# Editing a minibinder against a Prevotellaceae sigma-70 factor

The target is RNA polymerase sigma-70 factor, Bacteroides expansion family 1, from Prevotellaceae.

Target sequence: MNTSFKQLYLQYYAPAKRFATLYVKRSDVAEDIVQDVFLKIYELQKNTSQCNFPMAYIMTSVKHGCISFLRGELLLTQFEGTYSEVERSEMQWMCHQLETWDLTTSLNEDAFSEIYKAIDALPTQCREIFIRSKIEGKKHAEIAQELNISINTIESQMSIAYRKLRKSLEHFLFLLLLFLP

Starting binder: MDKELQKLYKKLRPRVGPDIQMYTGDDDDGKKALKKILKKLKKIYKIAKEKYGEDNKFTKKVKFQIELVESFLN

In silico complex, binder last:
Amino acid sequence: MNTSFKQLYLQYYAPAKRFATLYVKRSDVAEDIVQDVFLKIYELQKNTSQCNFPMAYIMTSVKHGCISFLRGELLLTQFEGTYSEVERSEMQWMCHQLETWDLTTSLNEDAFSEIYKAIDALPTQCREIFIRSKIEGKKHAEIAQELNISINTIESQMSIAYRKLRKSLEHFLFLLLLFLP
Amino acid sequence: MDKELQKLYKKLRPRVGPDIQMYTGDDDDGKKALKKILKKLKKIYKIAKEKYGEDNKFTKKVKFQIELVESFLN
Repeated sequence: MNTSFKQLYLQYYAPAKRFATLYVKRSDVAEDIVQDVFLKIYELQKNTSQCNFPMAYIMTSVKHGCISFLRGELLLTQFEGTYSEVERSEMQWMCHQLETWDLTTSLNEDAFSEIYKAIDALPTQCREIFIRSKIEGKKHAEIAQELNISINTIESQMSIAYRKLRKSLEHFLFLLLLFLP
Repeated sequence: MDKELQKLYKKLRPRVGPDIQMYTGDDDDGKKALKKILKKLKKIYKIAKEKYGEDNKFTKKVKFQIELVESFLN
């Protein structure tokens, strides 16, 4: 397993898992979807010349896994009555939003670029703390030790980061869901 | 498919991703957590390989998880 694949996994596993969990609601299902996407990428890298795997490809693959799961659950509930009408309506709405979002995302690959630009535009301390917390998945206590700052400073800087990102990305606010708890 | 084997794998699988992300290469606790997961994955792989063969989709998933964990330990 080469360095390129390891870097891809470290960068995108947490965002992909968070995105999948938002729609499928179940952490175990989200984990399955994400692992299957990375297995596919790993096999493609082994069996072909090096392919470019941008975030859009990974997130589109995860989205398709979520749609497939939701469609399967909607079909099963028609025959088994497993979910309430409120739950079924929510799954139908989420599935429709994912299907509609796919068309918008294909036309707006720049939307992901806008998120990375907004993160890069954060003040240096804000950015370093936000990346360590939300991209690298580090606990605030660990970040406090690494940067030699208080936990109170980390919490205030995270609040500033969310406020600035919300303002910078107000037309792409749904993409912030990739980084929220 | 063996329900007991699937159940063990499903309990283990949610920990693989988070433990890799917490591991920085210098963290003894993170390294220890990954080694524990690796031992369990290898046991699951041995059973899966025996019952279903190396080309089975489940066996390949378990093998991928082993290779992934090993890559971050080495």

Every structure and binding outcome here is a computed prediction, not a measurement.

## Step 1: L68S+S71D

On binder helix 3, Leu68 rests against target Met1 and Tyr9, and Ser71 against target Met1 and Lys6. Would L68S+S71D be preferred over its parent, the starting design?

Prediction: No, the parent is expected to bind far better and stays. The variant has no reliable placement on the target. Losing leucine's nonpolar surface may matter, as may the added charge.

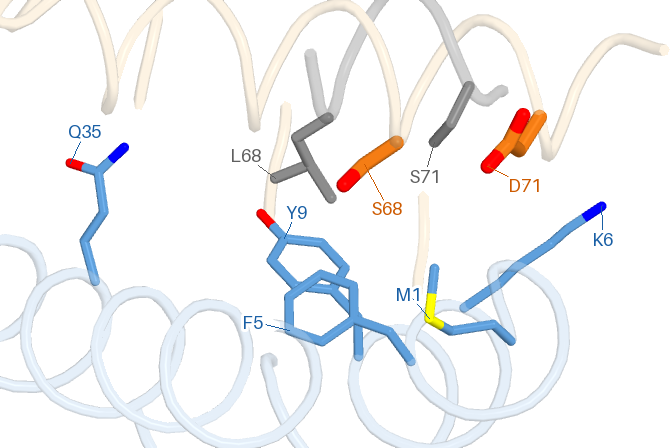
L68S+S71D near target Met1, Lys6 and Tyr9, with old side chains gray, new ones orange and target residues blue. In every panel, a dashed line is a polar contact in that particular model; the text counts only contacts that most of the models share.

## Step 2: R13F+P14Q+S71V

On binder helix 1, Arg13 forms a salt bridge with target Asp32, and Pro14 grazes target Glu31. Binder Ser71 meets target Met1 and Lys6. Is R13F+P14Q+S71V positive, negative or null for affinity?

Prediction: Strongly negative, most likely, so the parent stays. No dependable complex emerges. Phenylalanine cannot replace arginine's charge beside an acidic patch, a plausible cause among three edits.

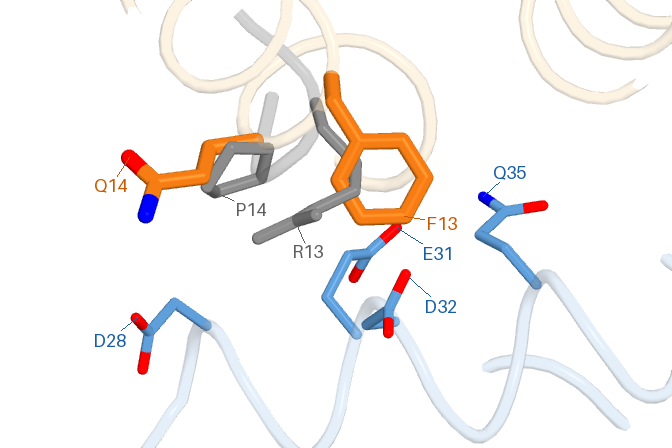
R13F+P14Q beside target Asp28, Glu31 and Asp32.

## Step 3: G17K+F64H+S71T

Binder Gly17 skims target Tyr9, Tyr13 and Glu31. Binder Phe64 nestles among target Met1, Phe5, Phe38, Leu39 and Tyr42, while binder Ser71 touches target Met1 and Lys6. Is G17K+F64H+S71T a stronger binder than the parent?

Prediction: No, it is modelled as far weaker and is dropped. Its position on the target is uncertain. Polar histidine probably suits the hydrophobic pocket poorly, though the other edits may contribute.

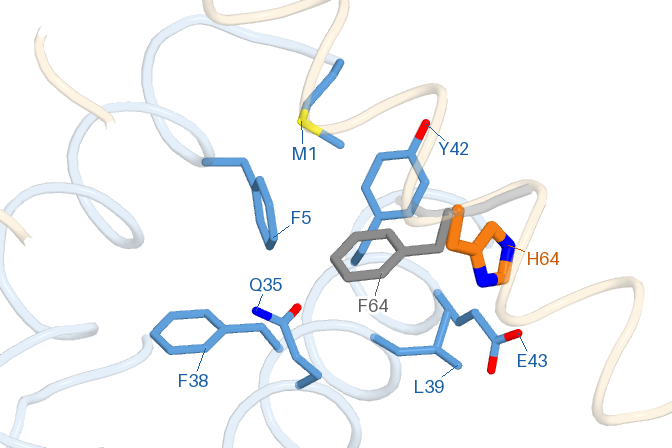
F64H, overlaid on the parent's pose, among target Phe5, Phe38, Leu39 and Tyr42.

## Step 4: L12A+K61R

Binder Leu12, on helix 1, has no lasting target contact, while Lys61, on helix 3, pairs with target Asp36. Would L12A+K61R be preferred over the parent?

Prediction: No, neither is expected to bind better, and the parent stays. Binder Arg61 keeps the salt bridge, consistent with its unchanged charge. New bridges join binder Lys10 to target Asp28 and binder Arg13 to target Glu31, without evident benefit.

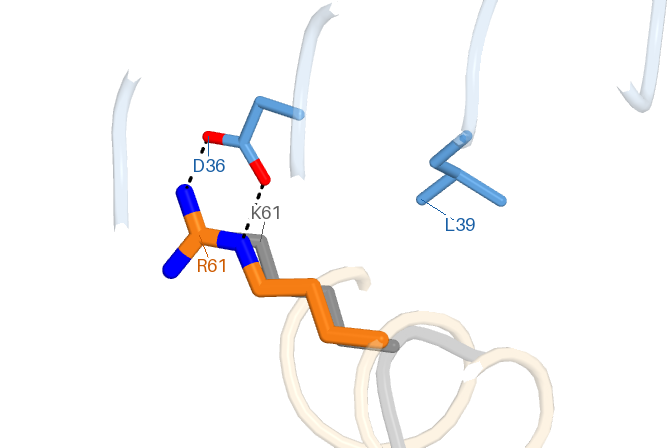
K61R beside target Asp36 and Leu39.

## Step 5: K10R+K61R

Binder Lys10, on helix 1, has no steady partner, and binder Lys61 still pairs with target Asp36. How does K10R+K61R rate for affinity: positive, negative or null?

Prediction: Positive, most likely, making this the new parent. Binder Arg10 bridges target Asp28 and Asp32, despite the like charge of target Arg26 nearby. Binder Arg61 holds target Asp36 and adds contact with target Gln35, to which binder Tyr9 and Arg13 now hydrogen-bond. Arg13 also bridges target Glu31. Arginine's broad charged tip may help knit this network, although Lys10 reaches the patch in step 4 too.

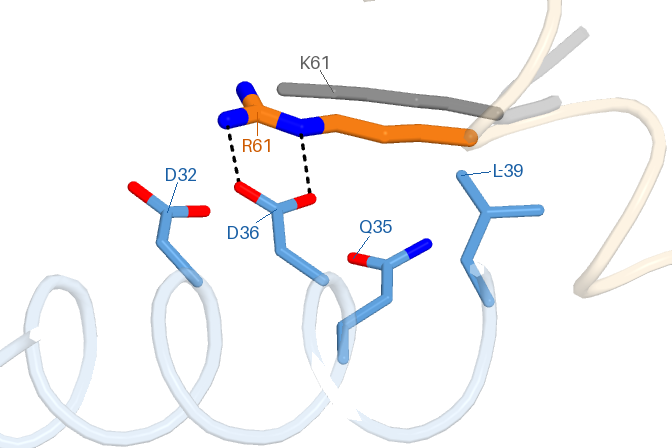
K61R with target Asp32, Gln35 and Asp36.

## Step 6: Q21R+G25N

On binder helix 1, Gln21 brushes target Tyr13 and Ala14, and Gly25 has no regular contact. Is Q21R+G25N a stronger binder than the parent?

Prediction: Yes, it is computed to be stronger and becomes the parent. Binder Arg21 lies against target Leu10 and hydrogen-bonds to its backbone, while binder Asn25 finds no steady partner. Arginine's longer reach may help, but neither edit is tested alone.

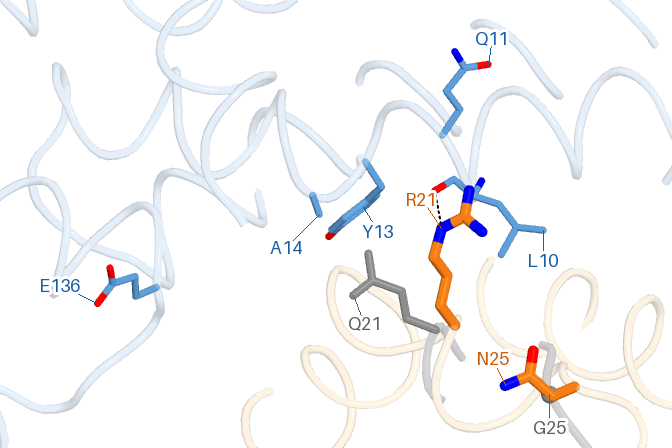
Q21R+G25N with target Leu10, Tyr13 and Ala14.

## Step 7: R61Y+F72H

Binder Arg61 bridges target Asp32 and Asp36, and binder Phe72, late in helix 3, leans on target Lys6 and Leu10. Would R61Y+F72H be preferred for engaging the target?

Prediction: No, the parent is expected to bind far better and is kept. The variant cannot be placed reliably. Giving up both salt bridges and a nonpolar ring is a likely reason.

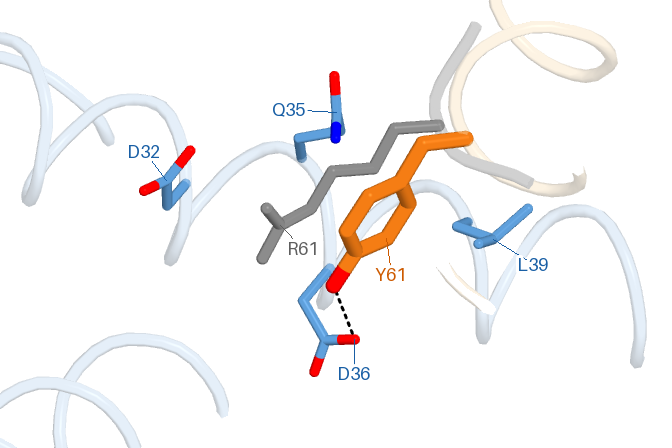
R61Y near target Asp32, Gln35 and Asp36.

## Step 8: R61L+F64K+F72Y

Binder Arg61 pairs with target Asp32 and Asp36, binder Phe64 fills the hydrophobic pocket, and binder Phe72 covers target Lys6 and Leu10. Is R61L+F64K+F72Y positive, negative or null for affinity?

Prediction: Very negative, most likely, and the parent stands. No trustworthy arrangement appears. The chemistry seems mismatched twice over, with charge removed beside acids and introduced among nonpolar residues. The role of F72Y is unresolved.

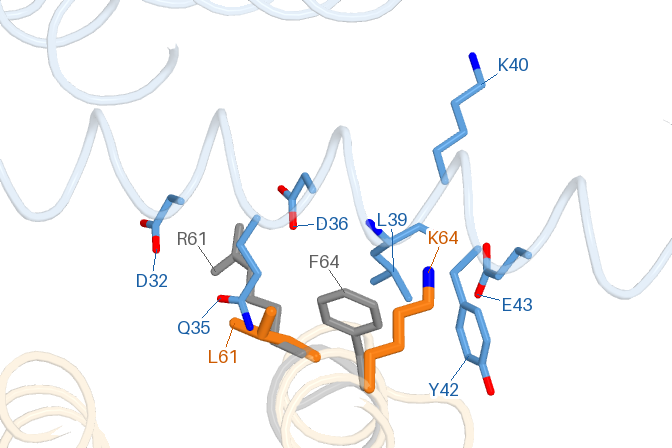
R61L+F64K, overlaid on the parent's pose, near target Asp36, Leu39 and Tyr42.

## Step 9: P14S+I37N+K60R

Binder Pro14 grazes target Glu31, Ile37 on binder helix 2 has no steady target contact, and Lys60 on binder helix 3 just reaches target Leu39 and Glu43. Is P14S+I37N+K60R a stronger binder than the parent?

Prediction: Yes, it is modelled as stronger, and all three edits carry forward. Binder Arg60 bridges target Glu43, while binder Ser14 and Asn37 add no contacts. Binder Phe72 gains packing against target Tyr9, though binder Pro18 and Arg21 lose theirs against target Tyr13 and Leu10, respectively. The new salt bridge is a plausible contributor, but it is not isolated.

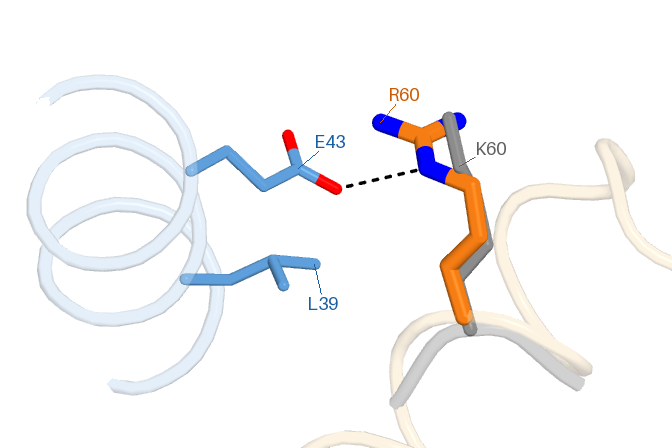
K60R beside target Leu39 and Glu43.

## Step 10: Y9F+R10K

Binder Tyr9 hydrogen-bonds to target Gln35, and binder Arg10 bridges target Asp28 and Asp32. Would Y9F+R10K be preferred over the parent?

Prediction: No, expected binding is about equal, so the parent stays. Binder Lys10 keeps both bridges. Binder Phe9 and Gln65 touch target Gln35, but neither hydrogen bond survives. The hydroxyl seems dispensable here, and either positive residue appears to serve at position 10, which cautions against crediting step 5 to K10R alone.

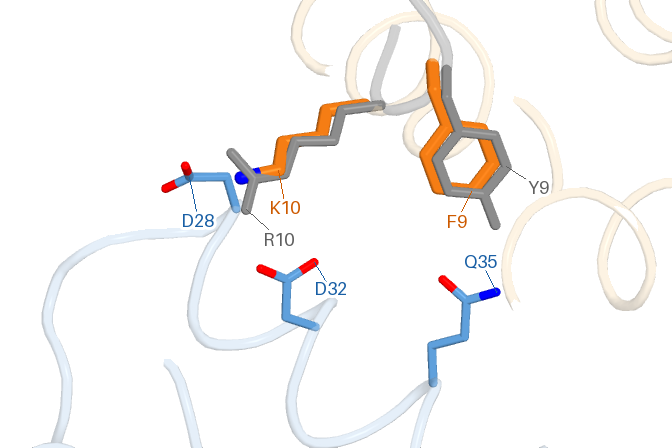
Y9F+R10K with target Asp28, Asp32 and Gln35.

## Step 11: V16S+F64L

Binder Val16, on helix 1, skims target Tyr9. Binder Phe64 contacts target Met1, Phe5, Gln35, Phe38, Leu39 and Tyr42. How does V16S+F64L rate for affinity: positive, negative or null?

Prediction: Strongly negative, most likely, and it is discarded. Binder Leu64 reaches only target Phe5, Leu39 and Tyr42. Binder Ser16 has no steady contact, and binder Arg13 loses hydrogen bonds. Leucine probably underfills the pocket, though V16S may also unsettle helix 1.

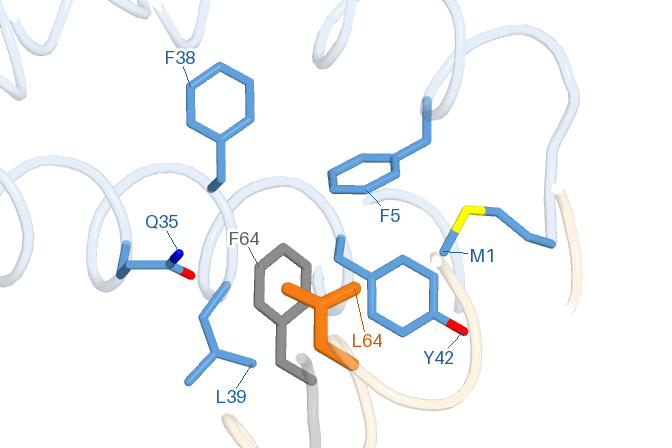
F64L among target Met1, Phe5, Phe38, Leu39 and Tyr42.

## Step 12: R10K+R13K

Binder Arg10 bridges target Asp28 and Asp32. Binder Arg13 bridges target Glu31 and Asp32 and hydrogen-bonds to target Gln35 and the Asp28 backbone. Is R10K+R13K a stronger binder than the parent?

Prediction: No, it is computed to be weaker, and the parent remains. Both lysines bridge target Asp32, and binder Lys13 still bonds to target Gln35, but the links to target Asp28 and Glu31 vanish. Since R10K is tolerated in step 10, R13K is the likelier cause: lysine keeps the charge but spans fewer partners.

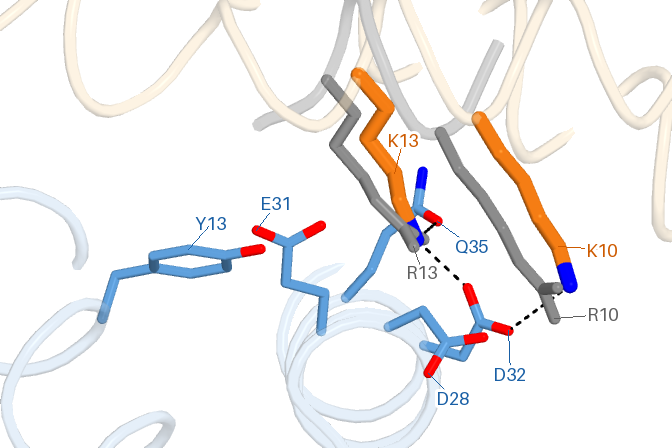
R10K+R13K facing target Asp28, Glu31, Asp32 and Gln35.

## Step 13: Y9Q+K57Y+F72M

Binder Tyr9 bonds to target Gln35, and Lys57 on binder helix 3 brushes target Asp36. Binder Phe72 lies across target Lys6, Tyr9 and Leu10. Would Y9Q+K57Y+F72M be preferred over the parent?

Prediction: No, the parent is expected to bind far better and is retained. Binder Tyr57 gains a hydrogen bond to target Asp36, but binder Gln9 disengages, binder Met72 misses target Tyr9, and binder Arg10 loses both salt bridges. Losses on both helices probably outweigh the gain.

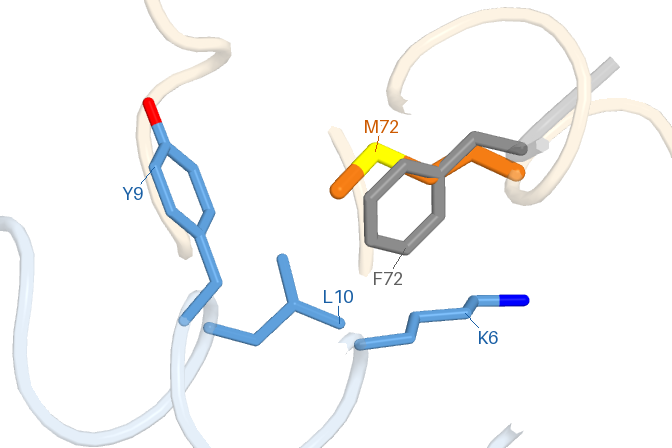
F72M against target Lys6, Tyr9 and Leu10.

## Step 14: R13N+S71E

Binder Arg13 engages target Asp28, Glu31, Asp32 and Gln35. Binder Ser71 touches target Met1 and Lys6, with a backbone hydrogen bond to the latter. Is R13N+S71E positive, negative or null for affinity?

Prediction: Heavily negative, most likely, leaving the parent in place. Binder Asn13 holds only target Glu31. Binder Glu71 keeps the packing but loses the hydrogen bond and forms no salt bridge with target Lys6. Short, neutral asparagine probably cannot span the acidic patch, though S71E may share the blame.

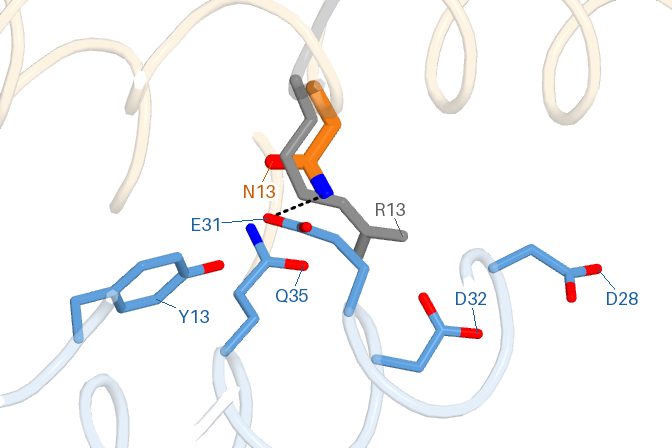
R13N near target Asp28, Glu31 and Asp32.

## Step 15: R13S+R61Y+E67Y

Binder Arg13 bridges target Glu31 and Asp32, binder Arg61 bridges target Asp36, and Glu67 on binder helix 3 hydrogen-bonds to target Tyr42. Is R13S+R61Y+E67Y a stronger binder than the parent?

Prediction: No, it is modelled as far weaker and is set aside. Binder Ser13 hardly reaches the target, binder Tyr61 offers target Asp36 a hydrogen bond without a charge, and binder Tyr67 rests on target Phe5 and Tyr42. The added aromatic packing apparently cannot repay the lost salt bridges.

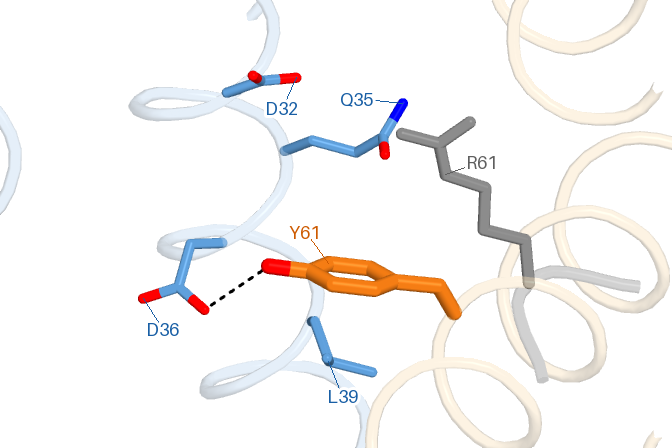
R61Y beside target Gln35, Asp36 and Leu39.

## What this target wants from a binder

The best design comes from step 9, carries K10R+P14S+Q21R+G25N+I37N+K60R+K61R, and is predicted to bind far better than the start, with a confidently modelled interface.

Final binder: MDKELQKLYRKLRSRVGPDIRMYTNDDDDGKKALKKNLKKLKKIYKIAKEKYGEDNKFTRRVKFQIELVESFLN

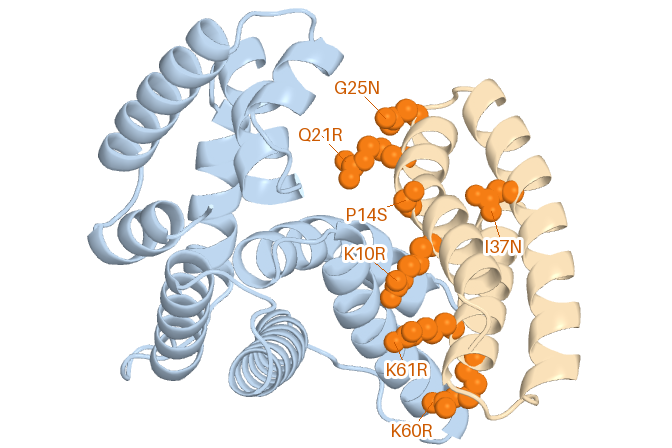
The final complex, with the target pale blue, the binder pale orange and side chains that differ from the start as orange spheres.

The predictions favor positive side chains facing the target's acidic stretch of Asp28, Glu31, Asp32, Asp36 and Glu43. On the binder, that means arginine at 13, 60 and 61, and arginine or lysine at 10.

They also favor keeping large nonpolar residues on binder helix 3: Phe64 in the pocket around target Phe5 and Phe38, and Leu68 and Phe72 over the target's first helix, where binder Ile20 joins them. Binder Gln65, Glu67 and Ser71 supply hydrogen bonds around this core.

Variants fare poorly in prediction when they remove the charge at binder position 13 or 61, or replace binder Phe64, Leu68, Ser71 or Phe72. These are the changes to avoid, with the caveat that each is tested only alongside other edits.